# A nanobody against Sulfurivirga 7,8-dihydroneopterin aldolase

Target, 7,8-dihydroneopterin aldolase from Sulfurivirga: MQAQTPMDRIFIEQLEVKCIIGILPWEKQVPQPLRFDIELLLPLRAAGEENDLSKTVDYAEVAQRIESLLSTPHELIETVAEKVCHALLSTYPAVQQVHLRVHKPAAVQAARSVGVEIWRGR

Starting nanobody binder, numbered sequentially along the chain: QVQLQESGGGLVQAGGSLTLSCAVSGLTYGALASGWFRQAPGKEREFVAAIYRNLGGAYYTDSVKGRFTISRDNAKNTVFLQMNSLKPEDTAVYYCAAVTYDSGSYLSERNAKEYWGQGTQVTVSS

Predicted starting complex, target first:
Amino acid sequence: MQAQTPMDRIFIEQLEVKCIIGILPWEKQVPQPLRFDIELLLPLRAAGEENDLSKTVDYAEVAQRIESLLSTPHELIETVAEKVCHALLSTYPAVQQVHLRVHKPAAVQAARSVGVEIWRGR
Amino acid sequence: QVQLQESGGGLVQAGGSLTLSCAVSGLTYGALASGWFRQAPGKEREFVAAIYRNLGGAYYTDSVKGRFTISRDNAKNTVFLQMNSLKPEDTAVYYCAAVTYDSGSYLSERNAKEYWGQGTQVTVSS
């Protein structure tokens, strides 16, 4: 068994997406923000040493894919989290794990934010 | 008891401006979110603009972006809609709305409370 070493990652912090999310009647009519903290775990050495874009992941494309996923209404942020992780793992074969936090800052008046945090891998 | 009172509607020529106000009474801690909806004759009521109590920024339907501005005076529990560059298609009854939760749950429809005003007519003549 090979020794585990810390995996390199690409990260996006607090990506804000305006969307229809939630089960409340208000939430089904009125947009609100979700915020995403995303880490894509993949080896980055070759891309960096070779200055080779084909050996990494375009974080701007990641952001656009998440925005596109949220262009349709969703009820549970747990469902959004699963869909985002599935889409990223399906789109980027080099990514070994996705670590995702989905924040729903408007959900609880007294809290700065609430959300879910998941890890999904191959 | 919660009451929402709109004011500021009326008749205005195209290109003109109006400011709608919505005074909210009866909510001790204020609303989670407040907003404006409108209903033109023969159409369903549609979302126009919203503001959340604890978030920066405001949310608008596409047809009013850049022309309308929602704001809130938390000390007075009053929500405003500044409407500029008005067009005849903005003619509608405008409703103020507010939403809060009943105590204890944020994920249950039965605990959400939506409050609506009586509506104020905005008529934009060409």

All structures and binding effects here are computed predictions, not measurements.

## Round 1: A50F, Y52H, L107Y

In silico, A50F, Y52H and L107Y together should lower affinity for the target. In the starting binder's CDR2, A50 rests against target W26, while Y52 hydrogen-bonds to target W26 and the P31 backbone and packs against V30, Q32 and A106. Binder L107, in CDR3, has no steady contact. The variant has no reliable pose. A shorter histidine may miss the tyrosine's partners, or phenylalanine may crowd the site. The starting sequence remains the working design.

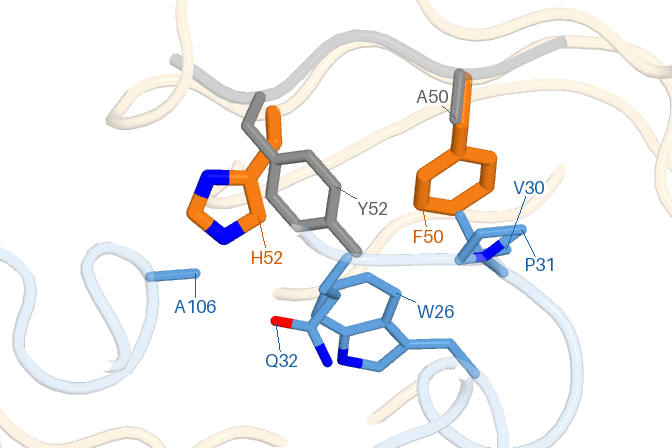
Y52H and A50F near target W26, V30, P31, Q32 and A106, with old side chains gray, new ones orange and target residues blue. Only one of the repeated predictions is pictured each time, with dashes for its possible hydrogen bonds; the description keeps to bonds found in a majority of the models.

## Round 2: N54Q, S108D

The predicted effect of N54Q with S108D on binding is negative. Binder N54, in CDR2, hydrogen-bonds to the backbone of target Q109, whereas S108 in CDR3 has no lasting partner. Glutamine's extra carbon could misplace the amide, but the pose is too uncertain to confirm this. Neither substitution is kept.

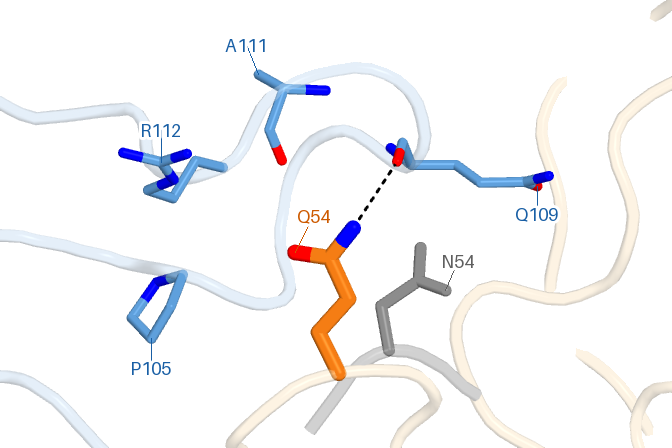
N54Q near target P105, Q109, A111 and R112.

## Round 3: Y59R, S108F

Our model estimates that Y59R and S108F diminish binding. The ring of binder Y59, in CDR2, lies against target K18, P31, Q32 and P33. Arginine would put a positive charge beside that lysine, a plausible penalty, though the variant cannot be placed reliably and the part played by S108F is unknown. Both are dropped.

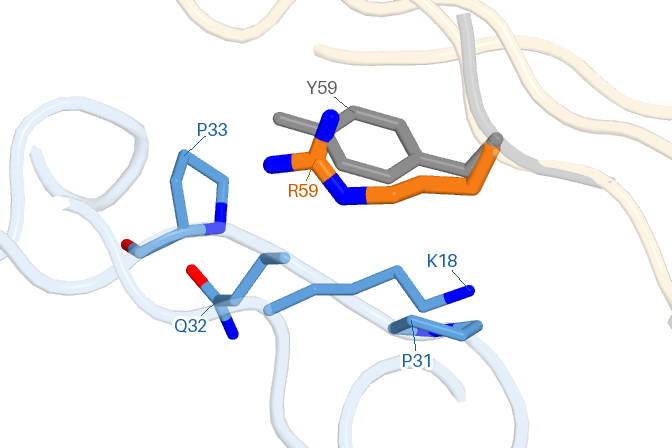
Y59R near target K18, P31, Q32 and P33, with the variant laid onto the earlier design's pose.

## Round 4: Y29F, N54L, Y59T

Y29F, N54L and Y59T versus the working design: weaker predicted binding. Binder Y29, in CDR1, bonds to target Q109 through its backbone, which phenylalanine could also do. Leucine cannot supply N54's side-chain hydrogen bond, and threonine offers the target prolines less nonpolar surface than Y59. No dependable pose emerges to test these ideas, and the working design stands.

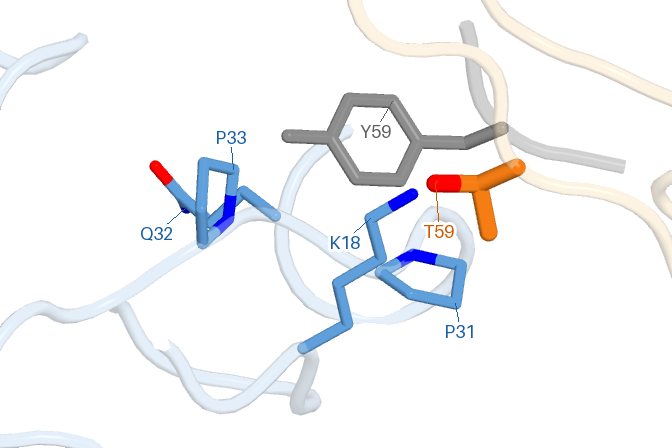
Y59T near target K18, P31, Q32 and P33.

## Round 5: G56I, A112W

Once G56I and A112W are introduced, the modelled interaction strengthens. Binder position 56, in CDR2, goes from no steady contact to packing against target P33, P105 and A106, a nonpolar patch suited to isoleucine. In CDR3, W112 keeps the alanine's contact with target L24 and also reaches W26.

Binder R53 and Y101 gain hydrogen bonds with target Q109 as N54 loses its own, and binder L55 gives up P33 and P105. Added hydrophobic burial probably helps, though neither substitution is tested alone. This variant becomes the working design.

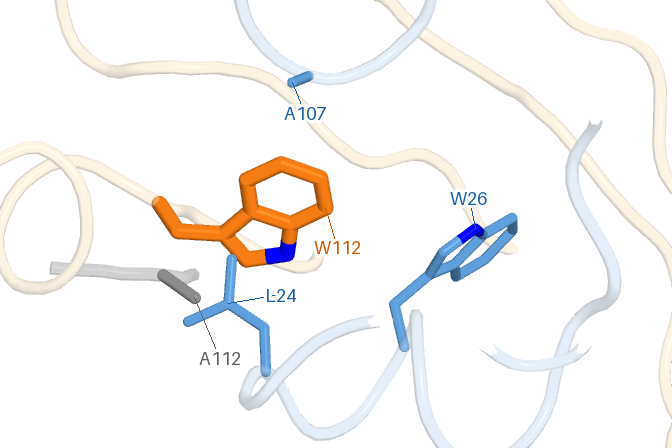
A112W near target L24, W26 and A107.

## Round 6: G35M, V99F, T100Q

We try G35M, V99F and T100Q; binding drops sharply, per the model. Binder G35 in CDR1 grazes target W26, and V99 in CDR3 packs against it, while T100 only brushes target Q109. Two bulkier side chains may leave the tryptophan too little room, although no credible pose is available to show it. All three are discarded.

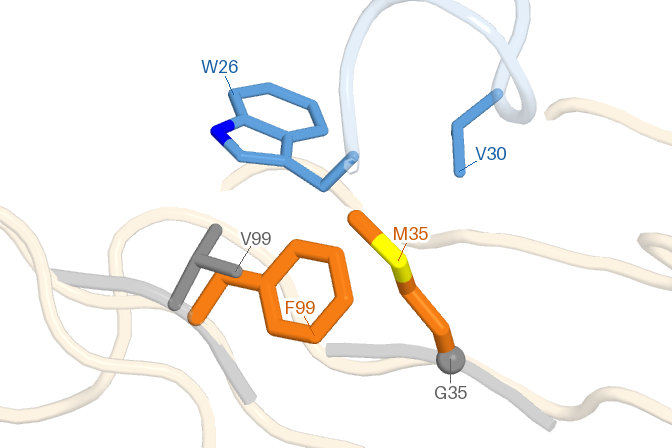
G35M and V99F near target W26 and V30.

## Round 7: S34T, Y52I, V99E

In silico, S34T, Y52I and V99E should greatly lower affinity. Binder S34, in CDR1, makes only glancing contact with target W26. Isoleucine removes the ring and hydroxyl of Y52, and glutamate puts a charge where V99 meets the target tryptophan. Either could be costly, but the binding mode is unresolved. The working design is unchanged.

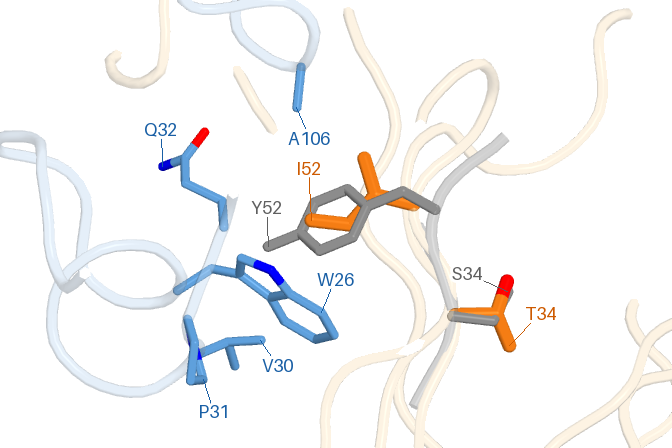
Y52I and S34T near target W26, V30, P31, Q32 and A106, with the variant laid onto the earlier design's pose.

## Round 8: L32G, G35R

The computed effect of L32G with G35R on binding is strongly negative. Binder L32, in CDR1, sits against target A106 and Q109, and glycine leaves no side chain to do so. Arginine at 35, like methionine earlier, may be too large beside target W26. With no trustworthy pose, both explanations are tentative. The pair is set aside.

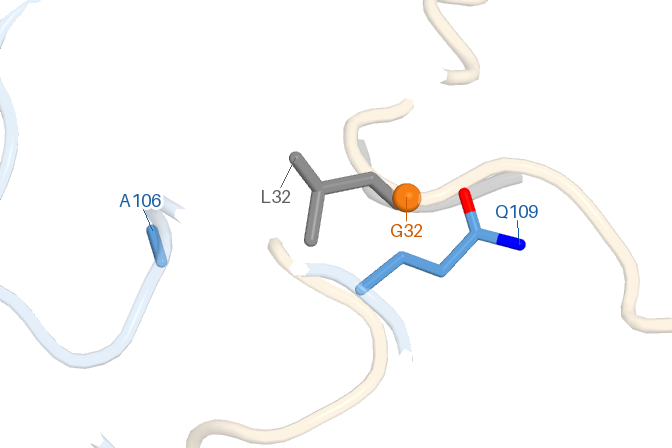
L32G near target A106 and Q109.

## Round 9: S34G, Y59I

Our model estimates that S34G and Y59I weaken binding. Binder position 34 still only skims target W26. I59 keeps target K18 and P31, but loses P33 and the hydrogen bond that Y59 makes to E16 in the working design.

Elsewhere in CDR2, I56 lets go of target P33 and A106, and R53 loses its bond to the Q109 backbone. Binder L55 regains target P33 and P105, and N54 bonds to the P105 backbone, apparently without making up the loss. Neither substitution is retained.

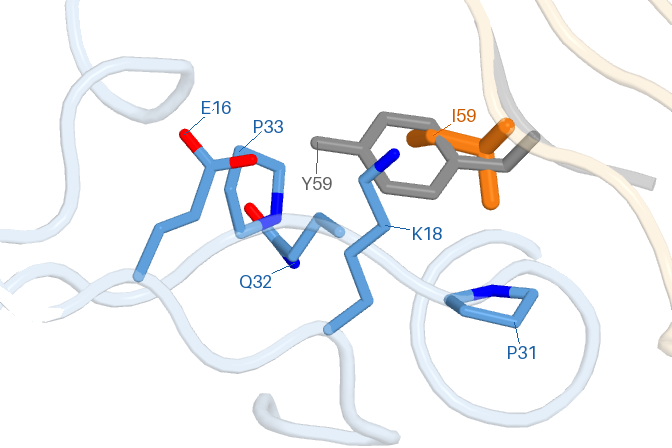
Y59I near target E16, K18, P31, Q32 and P33.

## Round 10: Y29V, L32I, L55Y

Y29V, L32I and L55Y versus the working design: much weaker predicted binding. Binder position 29 stays marginal at target Q109, while I32 keeps Q109 but loses A106. In CDR2, L55 hardly reaches target R35, whereas Y55 packs against E16, P33 and R35 and hydrogen-bonds to E16.

As in round 9, however, binder I56 loses target P33 and A106, and R53 loses its bond to Q109. The tyrosine may gain its contacts at its neighbors' expense. The variant is dropped.

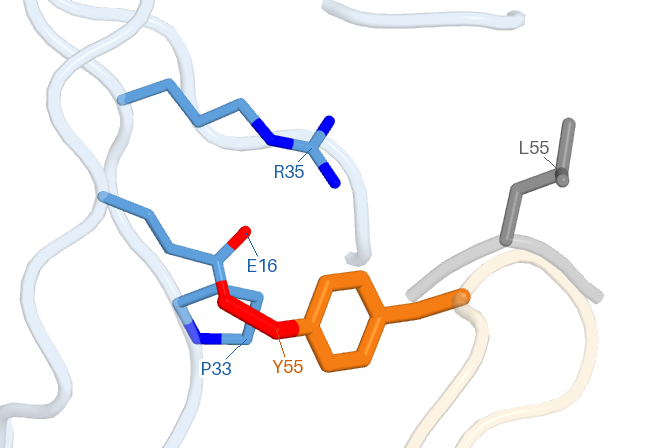
L55Y near target E16, P33 and R35.

## Round 11: S34P, R53L

Once S34P and R53L are introduced, the modelled interaction weakens greatly. Binder R53 packs against target Q109 and hydrogen-bonds to its backbone, and leucine has no side-chain donor to replace it. Proline at 34 could also distort the binder near target W26. The pose is unreliable, leaving the cause open, and neither is carried forward.

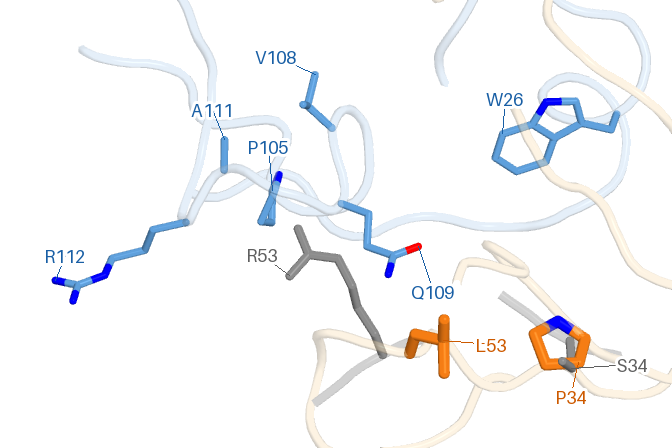
R53L and S34P near target W26, P105, V108, Q109, A111 and R112.

## Round 12: Y59V, W112S

We try Y59V and W112S; binding rises, per the model. Binder V59 holds target K18 and P31 but gives up E16 and P33. S112 trades the tryptophan's packing on target L24 and W26 for a hydrogen bond to the W26 backbone. New bonds run from the backbones of binder I56 and A58 to target R35 and K18, respectively, and binder Y101 shifts its packing from target Q109 to L24.

Smaller side chains may let the binder settle closer. I59 touched the same residues in round 9 with the opposite outcome, so the contacts at 59 do not explain the gain. Both substitutions enter the working design.

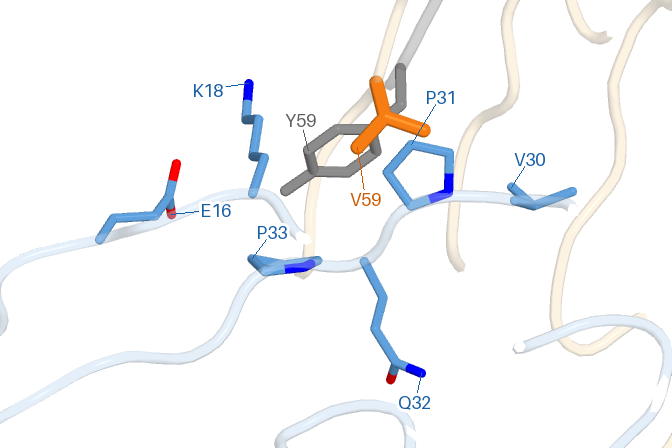
Y59V near target E16, K18, V30, P31, Q32 and P33.

## Round 13: A33W, L55G, A58T

In silico, A33W, L55G and A58T should raise affinity. In CDR1, W33 extends the alanine's contact with target W26 to V30, plausibly burying more nonpolar surface. Binder G55 remains peripheral to target R35, and T58 preserves the backbone bond to K18.

Around them, binder L32 moves from target Q109 to W26, and framework F37 loses W26. Binder Y52 exchanges its hydrogen bond to W26 for packing and adds target P33. The gain cannot be assigned to one substitution, and all three join the working design.

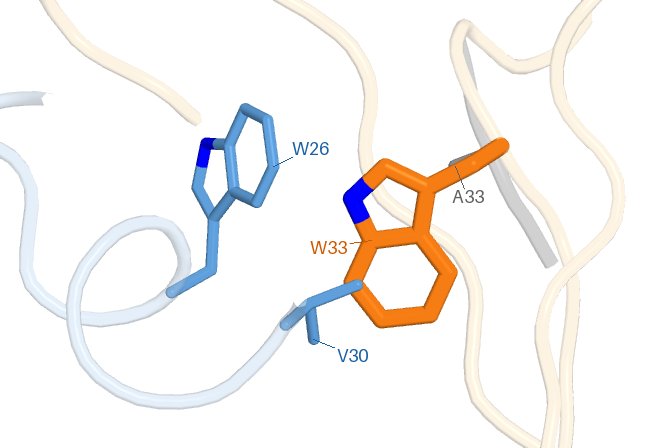
A33W near target W26 and V30.

## Round 14: I56F, Y101D

The predicted effect of I56F with Y101D on binding is strongly negative. Binder F56 keeps target P105 and A106 but loses P33 and the backbone bond to R35. In CDR3, Y101 by now bonds to the target A106 backbone and lies along A107, V108 and Q109, whereas D101 packs and bonds only at Q109. Binder R53 also loses bonds to the target P105 and V108 backbones. This loosened hold on the target loop probably explains the drop. Both are rejected.

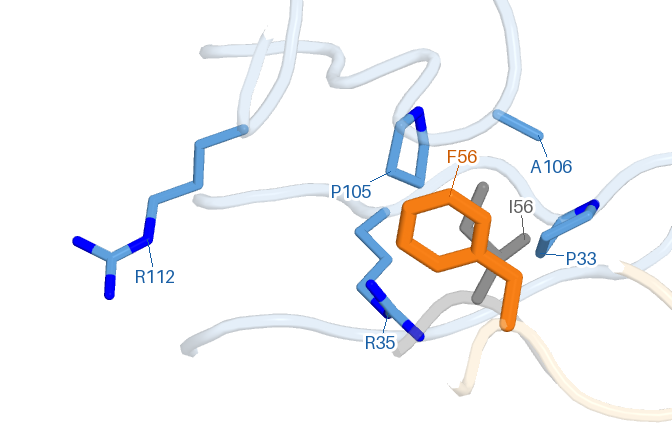
I56F near target P33, R35, P105, A106 and R112.

## Round 15: Y29W, Y101V, R110L

Our model estimates that Y29W, Y101V and R110L reduce binding. Binder positions 29 and 110 stay at the fringe, near target Q109 and L24 respectively. V101 manages only a backbone bond to target Q109, so losing the tyrosine's broad contact is the likeliest cause. None is kept.

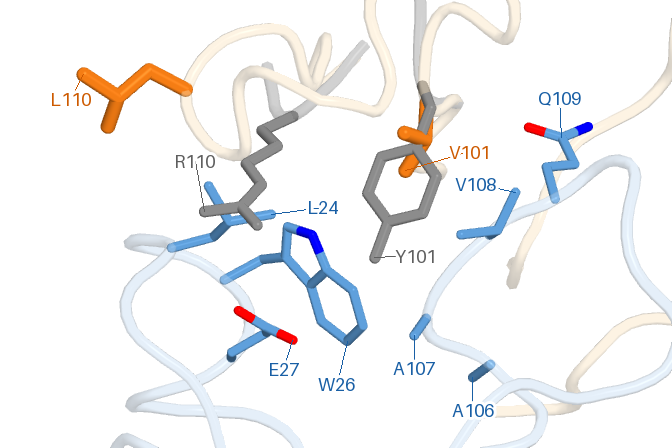
Y101V and R110L near target L24, W26, E27, A106, A107, V108 and Q109.

## The final design

The round 13 design is the best overall, with a confidently modelled interface and far better predicted binding than the start. It carries A33W, L55G, G56I, A58T, Y59V and A112S.

Final binder: QVQLQESGGGLVQAGGSLTLSCAVSGLTYGALWSGWFRQAPGKEREFVAAIYRNGIGTVYTDSVKGRFTISRDNAKNTVFLQMNSLKPEDTAVYYCAAVTYDSGSYLSERNSKEYWGQGTQVTVSS

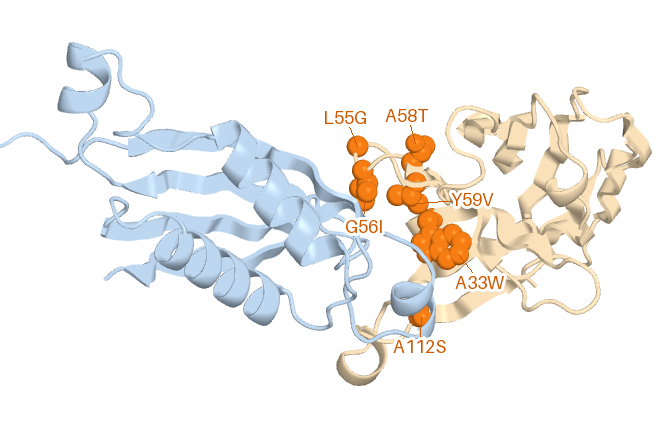
The whole final complex, with the target pale blue, the binder pale orange and side chains that differ from the start as orange spheres.

## What this target wants from a binder

The predictions favor a hydrophobic surface around target W26, V30 and P31. Binder L32, W33, Y52 and V99 surround the tryptophan, while framework F37 and F47 cover V30, and F47 also meets P31. Tyrosine suits position 52, combining broad packing with a bond to the target P31 backbone.

At the target loop from P105 to A111, they favor isoleucine at binder 56 against P33, P105 and A106, arginine at 53 to bond with the backbone of P105, V108 and A111, and tyrosine at 101 to lie along the loop. The binder backbone at 56 and 58 bonds to target R35 and K18, with a compact V59 beside K18 and P31. Binder 55 and 112 can be small.

Because substitutions came in groups, the cautions are inferences. The predictions disfavor bulk or charge at binder 35 and 99, arginine at 59 beside target K18, replacing Y52, R53 or Y101, and adding contacts at 55 that cost I56 its packing.